Tuning a helical minibinder against a Gcp-like protein

The target was a Gcp-like domain-containing protein from a Gammaproteobacteria bacterium, possibly a single domain of it. The site was a mostly helical surface with a hydrophobic patch bordered by polar and charged residues, and the binder was a 91-residue miniprotein. All complexes here were modelled, and all binding outcomes were predictions from those models rather than measurements.

Target sequence: MKIVSYDGSMQEKSSMSVLLENDIKTETIEHGKKTRPSWETFFKRLHLRHEDLSNIDLFLVCTGPGSSYTAVRSSVSFFKALCTGLDKPLAGISCDELRNYRQKNNGTDNANSIEMINLVKPSIEDYLDSAPSSVNPIHDEEHSFREMNV

Starting binder sequence: VASAKELFFELADLLFEILEVLENVEDPEDVEQLRREARTLARYFIRLLFRSEEDEDDEEEEERLRRELRRLKRRARELLREVRREERRRR

Here is the predicted structure of the unmutated complex.
Amino acid sequence: MKIVSYDGSMQEKSSMSVLLENDIKTETIEHGKKTRPSWETFFKRLHLRHEDLSNIDLFLVCTGPGSSYTAVRSSVSFFKALCTGLDKPLAGISCDELRNYRQKNNGTDNANSIEMINLVKPSIEDYLDSAPSSVNPIHDEEHSFREMNV
Amino acid sequence: VASAKELFFELADLLFEILEVLENVEDPEDVEQLRREARTLARYFIRLLFRSEEDEDDEEEEERLRRELRRLKRRARELLREVRREERRRR
């Protein structure tokens, strides 16, 4: 089972992980608010070419809410386009789901992209039907007005 | 002048809206041709995404990439208008 996960929910930190059978490889990049690395940078660092992405069984994207709605929306939009073009399932994992998972599993300091994979692995079959069109960023109406300036 | 990175983000947003509207249509067979067009645009989006990596510092190649992205963006906008017209007719 091959899984790619991406978390762009934080303004100054992004992470991407790939599960290849039983090994999780992760790249975490700390950046400025205006210097978020491209997804291609992550693909290069993880050695994921187009052919490798075509062999991924499931993609995961964090749907927030995080510290930037704009960053979450951008990552969701990118992965919807990617998975639609590759004809691959995409599932969204919320920040609340990640918090609950960490709490129940004696929280680690792992990147969110690692924990997204760990969260879905025990029940992977529940996610393999997920259509990219069904994944949307989570709206936080109270936060969206106050966070739009970041 | 929008960078290639900015154009990829804008194009992904357009594809997001197209797919969202198509998901909300009650009879999926009535919009199957539009769904096929959206998938075609998404495949072209991927091809452009991977074409550019080794030529990133070449200004001439960057300009060619931007031109192709702008063309794809126009096609996506046209499709979005068509999809929204179809959504309105079925409401």

Two binder helices met the site. The first ran along target Arg73, Ser77, Lys80 and Ala81 toward Ser133, while the second covered target Phe78, Leu82, Gly85 and Leu86. Each variant carried one binder substitution and was compared with the incumbent, the best design up to that point.

The p.Arg39Ser variant's predicted affinity for the target decreased. In the binder's second helix, both arginine and serine only grazed target Thr84, so the contacts did not explain the loss. The starting design stayed the incumbent.

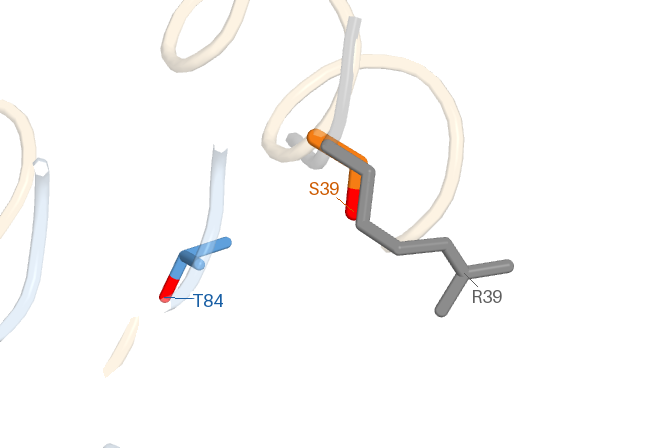
Binder p.Arg39Ser beside target Thr84, with the old side chain gray, the new one orange and target residues blue. Only one of the repeated predictions is pictured each time, with dashes for its possible hydrogen bonds; some don't hold up in repeat predictions, and the text doesn't count them.

With the incumbent as the baseline, p.Glu53Ala left predicted affinity about the same. The second-helix glutamate had rested against target Glu40, whereas alanine just brushed target Lys44. Contact between two acidic side chains was probably worth little. The substitution was not kept.

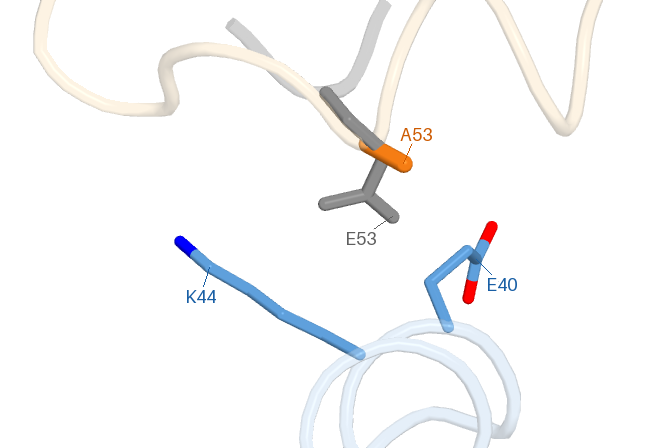
Binder p.Glu53Ala with target Glu40 and Lys44.

For p.Phe9Gln, the computed result was tighter binding. The first-helix phenylalanine had lain against target Trp39, while glutamine only skimmed Trp39 and Ser74. Elsewhere, binder Leu19 traded target Thr84 for Lys80 and Ser133, and binder Phe45 reached target Leu82. Binder Arg43 and Ile46 lost target Gly85 and His50, respectively. Removing the ring may have let the helices settle differently. This variant became the incumbent.

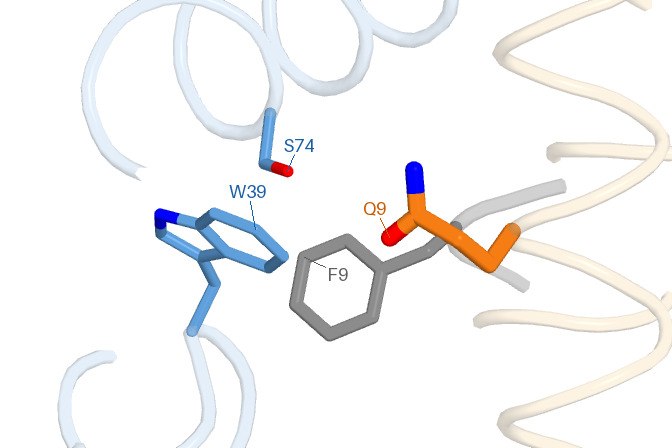
Binder p.Phe9Gln with target Trp39 and Ser74.

Following p.Arg43Lys, the binder was predicted to bind about as tightly as the incumbent. Neither side chain at this second-helix position made lasting contact with the target, and the positive charge was conserved. Arginine stayed.

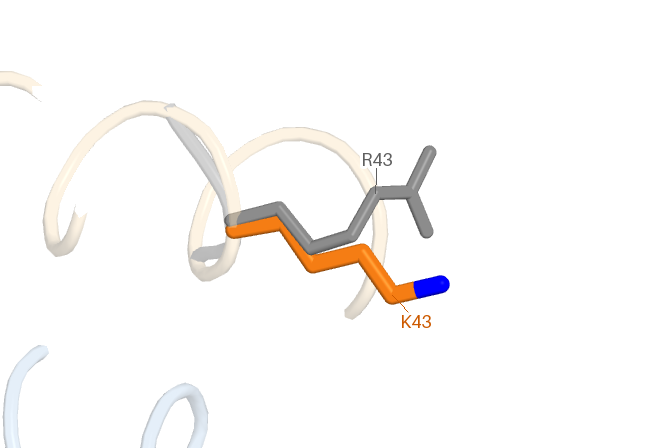
Binder p.Arg43Lys, with no target residue near enough to be drawn.

The p.Leu49Ala variant's predicted affinity fell sharply. The second-helix leucine had nestled against target Glu40 and Phe78, but with alanine the binder could not be placed reliably. A methyl group probably left too much of that surface uncovered, and leucine was retained.

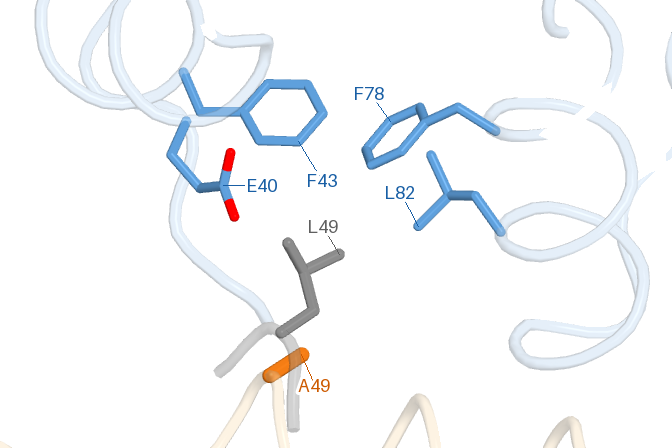
Binder p.Leu49Ala laid onto the earlier design's pose, with target Glu40, Phe43, Phe78 and Leu82.

Against the incumbent, p.Leu15Lys greatly lowered predicted affinity. Leucine in the first helix had covered target Ala81, and the lysine variant yielded no dependable model of the complex. A charge over a nonpolar surface can lose hydration without gaining a partner, a likely cost here. The substitution was dropped.

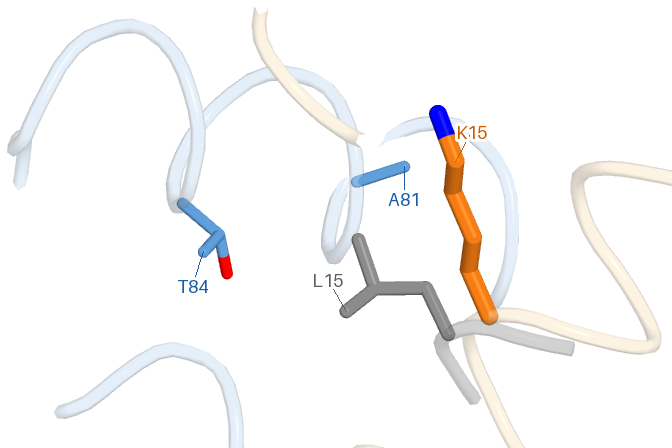
Binder p.Leu15Lys with target Ala81 and Thr84.

Much weaker binding was computed for p.Asp13Tyr. The first-helix aspartate had formed a salt bridge with target Arg73, whereas tyrosine left the binder's placement uncertain. Lost charge pairing, added bulk or both could have been responsible. Aspartate stayed.

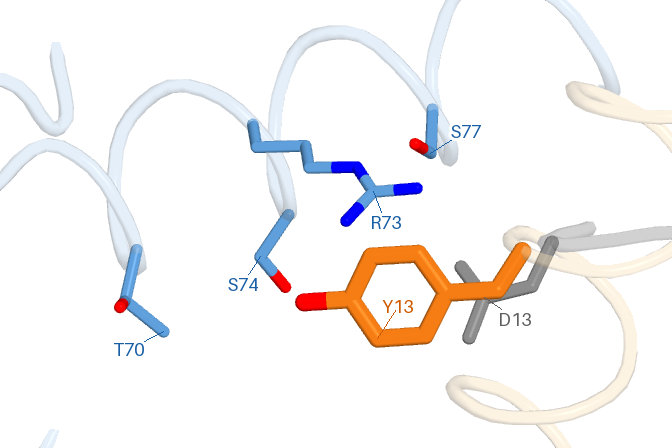
Binder p.Asp13Tyr with target Thr70, Arg73, Ser74 and Ser77.

After p.Ile46Gln, the binder was expected to bind far less tightly. The second-helix isoleucine had sat against target Leu82, Gly85 and Leu86, and no trustworthy arrangement emerged with glutamine. This hydrophobic patch probably offered an amide too little hydrogen bonding to replace water. The variant was set aside.

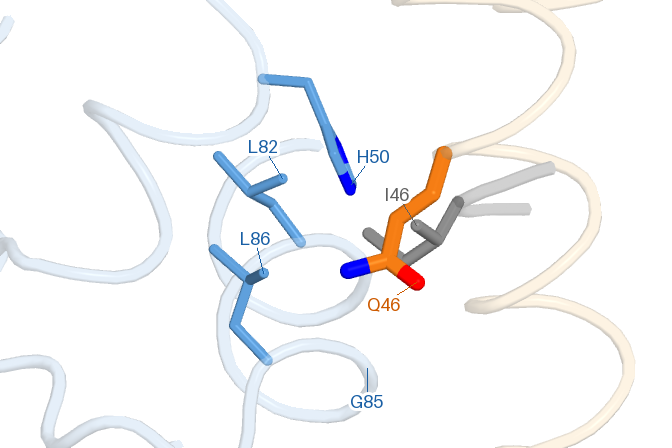
Binder p.Ile46Gln with target His50, Leu82, Gly85 and Leu86.

The p.Leu49Tyr variant's predicted affinity was roughly maintained. Tyrosine kept leucine's contacts with target Glu40 and Phe78, reached target Phe43 and hydrogen-bonded to the Glu40 backbone. Binder Phe50 also gained target Leu82, and binder Glu56 formed a salt bridge with target Lys44. However, binder Leu15, Leu19 and Glu23 lost packing against target Ala81, Lys80 and Ser133, respectively, perhaps cancelling those gains. Together with the alanine result, this suggested that the position needed bulk but allowed different shapes. Leucine remained.

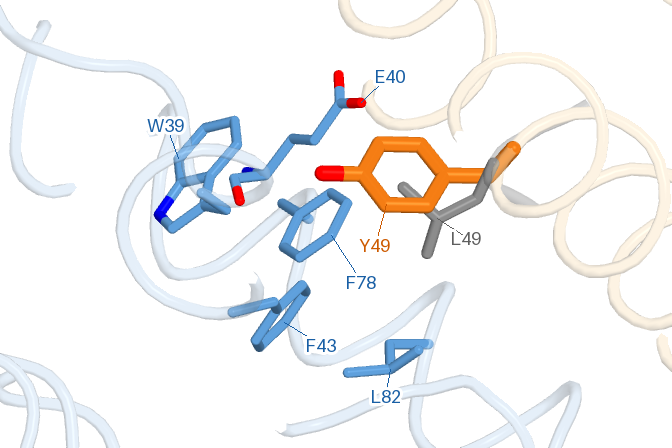
Binder p.Leu49Tyr with target Trp39, Glu40, Phe43, Phe78 and Leu82.

Relative to the incumbent, p.Phe50Tyr lowered predicted affinity steeply. The second-helix ring had fitted against target His50 and Leu53, but the tyrosine variant found no convincing placement. The only addition was a hydroxyl, which may have lacked room or a hydrogen-bond partner. Phenylalanine was kept.

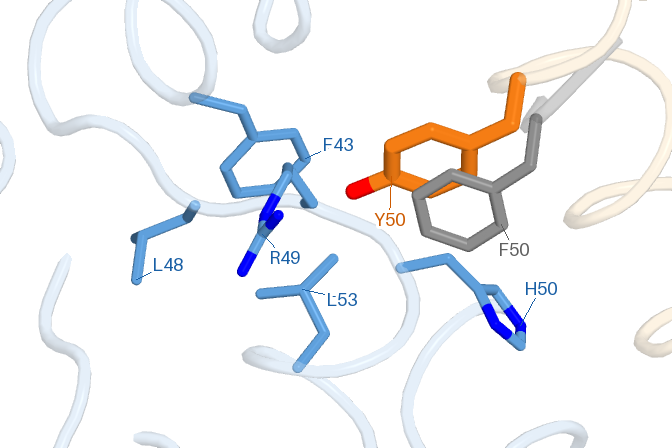
Binder p.Phe50Tyr with target Phe43, Leu48, Arg49, His50 and Leu53.

For p.Ala42Glu, computed binding was far weaker. Alanine in the second helix had touched target Thr84, and with glutamate the complex could not be modelled with confidence. The substitution added both size and charge, so either could have been the cause. It was discarded.

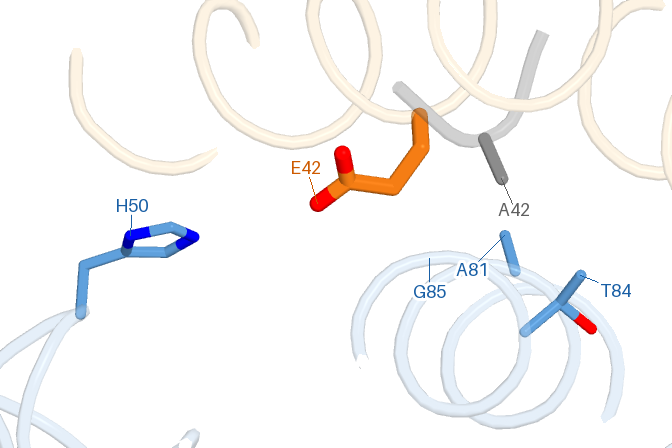
Binder p.Ala42Glu with target His50, Ala81, Thr84 and Gly85.

Following p.Ala42Val, the binder was predicted to bind much less tightly. Alanine's contact with target Thr84 again gave way to an uncertain complex. Since valine is uncharged, crowding was the simplest explanation covering both variants, although valine also favors helices less than alanine does. Alanine stayed.

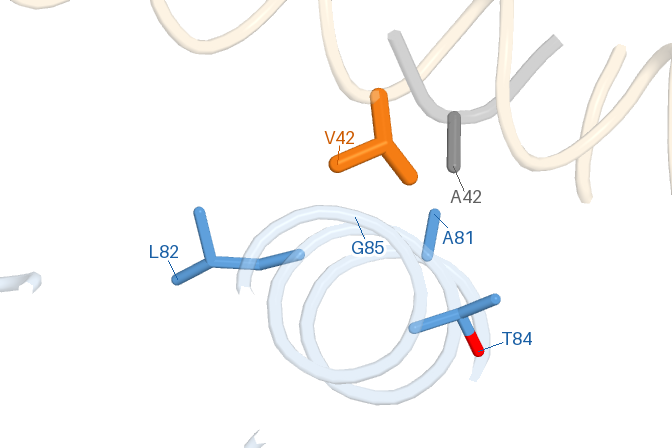
Binder p.Ala42Val with target Ala81, Leu82, Thr84 and Gly85.

The p.Ile46Leu variant's predicted affinity was essentially unchanged. Leucine kept isoleucine's contacts with target Gly85 and Leu86 but lost Leu82. Unlike glutamine, it preserved the nonpolar character that this patch seemed to require. It was not carried forward.

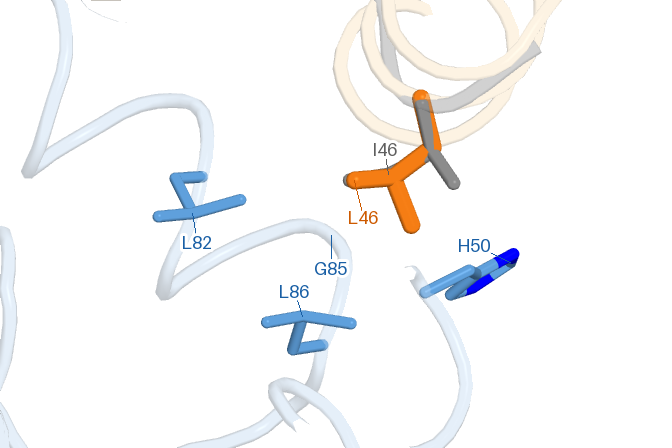
Binder p.Ile46Leu with target His50, Leu82, Gly85 and Leu86.

With the incumbent as the baseline, p.Phe45His reduced predicted affinity markedly. The second-helix phenylalanine had spanned target Phe78, Ala81 and Leu82, while histidine gave no reliable bound arrangement. Its smaller, more polar ring was probably a poor match for those hydrocarbon side chains. Phenylalanine remained.

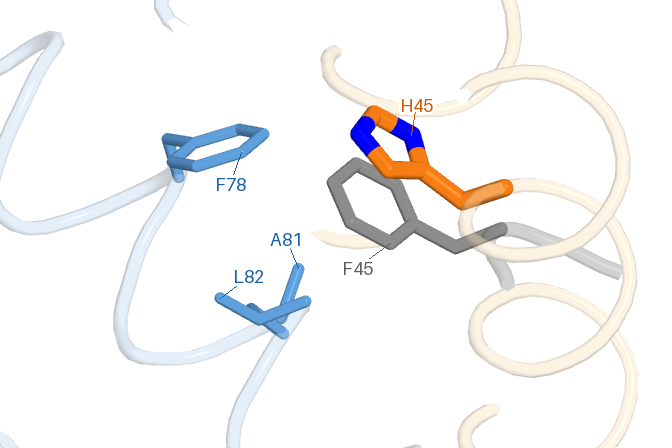
Binder p.Phe45His with target Phe78, Ala81 and Leu82.

Tighter binding was computed for p.Phe16Ala. The first-helix ring had pressed against target Ser77, Lys80 and Pro137. Alanine kept only Lys80, while binder Leu15 gained target Thr84. The ring may have held the helix away from the surface, or alanine may have stabilized the helix itself. Touching more of the target did not necessarily mean fitting it better. This variant became the incumbent.

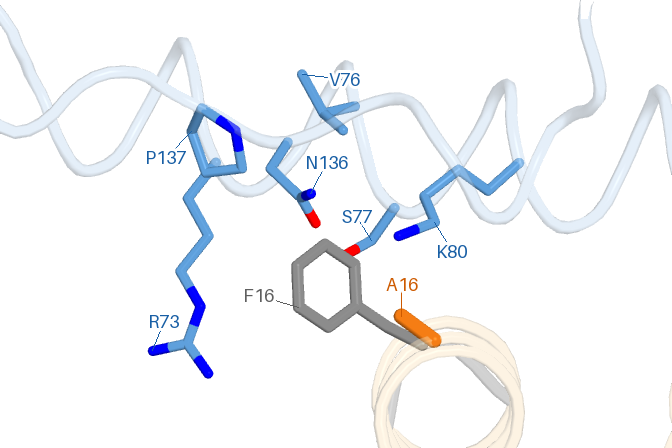
Binder p.Phe16Ala with target Arg73, Val76, Ser77, Lys80, Asn136 and Pro137.

After p.Glu23Lys, the binder was expected to bind about as tightly as the incumbent. The first-helix glutamate had touched and hydrogen-bonded to target Ser133, whereas lysine made only glancing contact with Ser133, Ser134 and Asn136. That bond probably contributed little, as is common where water competes for polar groups. Glutamate was retained.

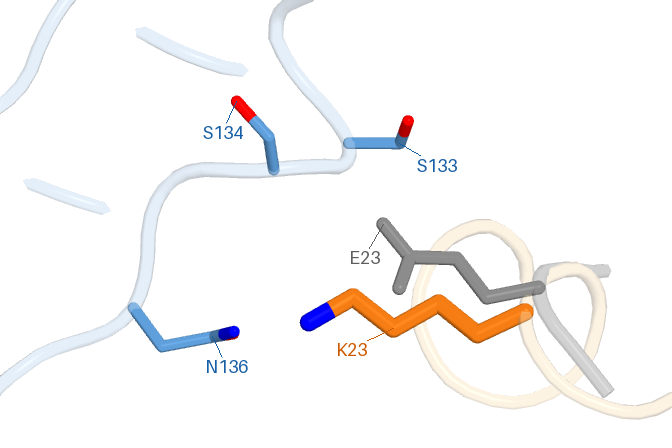
Binder p.Glu23Lys with target Ser133, Ser134 and Asn136.

The p.Ile46Val variant's predicted affinity increased greatly. Though one carbon smaller, valine kept target Leu82, Gly85 and Leu86 and added target His50. Binder Leu19 replaced Leu15 against target Thr84, binder Phe50 replaced Phe45 against target Leu82, and binder Arg43 regained target Gly85. Considered alongside glutamine and leucine, this suggested that a compact nonpolar side chain let the second helix seat more snugly. This variant became the incumbent.

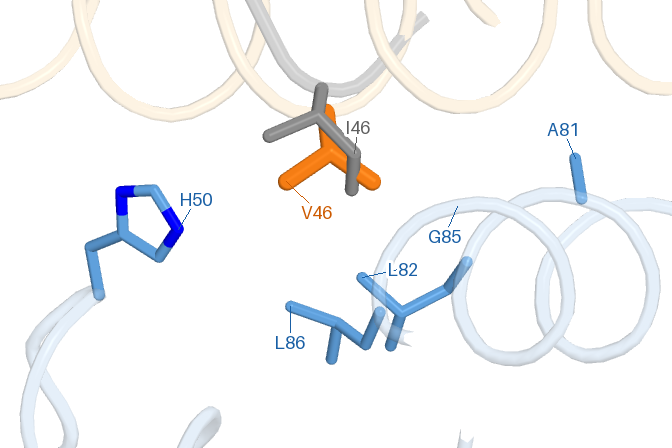
Binder p.Ile46Val with target His50, Ala81, Leu82, Gly85 and Leu86.

Against this incumbent, p.Arg43Lys again left predicted affinity near baseline. Both side chains now lay against target Gly85, and in the lysine variant binder Gln9 also settled against target Trp39. Either long, basic residue apparently served, and arginine stayed.

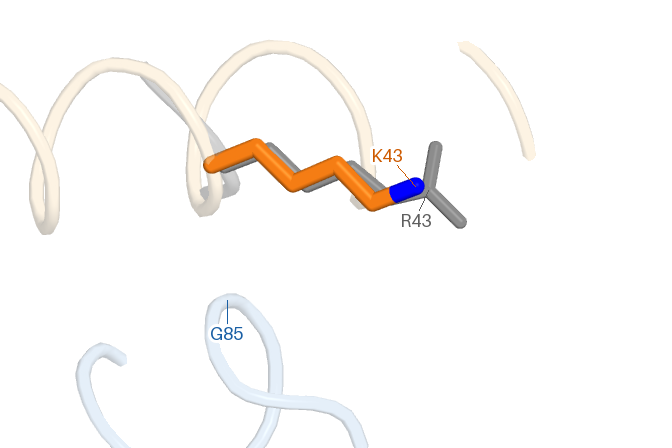
Binder p.Arg43Lys with target Gly85.

The best design overall was p.Phe9Gln + p.Phe16Ala + p.Ile46Val. It was predicted to bind far more tightly than the starting design, with a confidently modelled interface.

Final binder sequence: VASAKELFQELADLLAEILEVLENVEDPEDVEQLRREARTLARYFVRLLFRSEEDEDDEEEEERLRRELRRLKRRARELLREVRREERRRR

In that model, binder Gln9 hydrogen-bonded to the backbone of target Ser74. Binder Asp13 hydrogen-bonded to target Ser77, and its earlier salt bridge with target Arg73 was no longer seen. Binder Glu56 lay near the like charge of target Glu40, a possible liability that went untested.

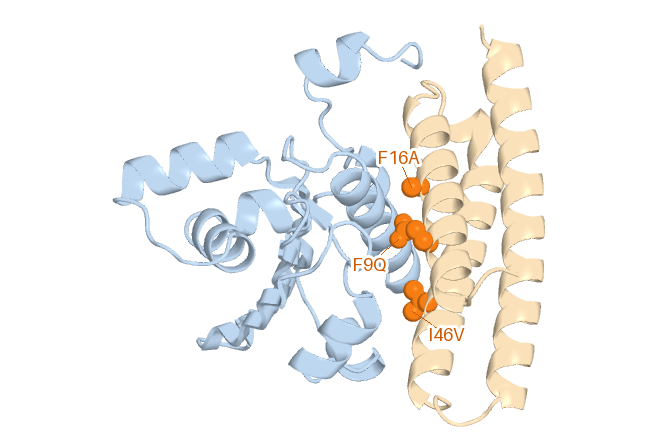
The whole final complex, with the target pale blue, the binder pale orange and side chains that differ from the start as orange spheres.

The predictions favored a closely fitted hydrophobic core. On the binder, that meant leucine at 15 over target Ala81, phenylalanine at 45 against target Phe78 and Ala81, and phenylalanine at 50 against target His50 and Leu53. Position 49 needed bulk against target Phe78, from leucine or tyrosine. Position 46 did best with compact valine over target Leu82, Gly85 and Leu86, and position 42 with alanine beside target Thr84. Along the first helix, the models preferred glutamine at 9 and alanine at 16 to phenylalanine, and aspartate at 13 to tyrosine. Arginine outperformed serine at 39 for unclear reasons, while positions 23, 43 and 53 tolerated the changes tried. The predictions argued for avoiding charge or added polarity at binder positions 15, 45, 46 and 50, enlargement at 42, and truncation at 49.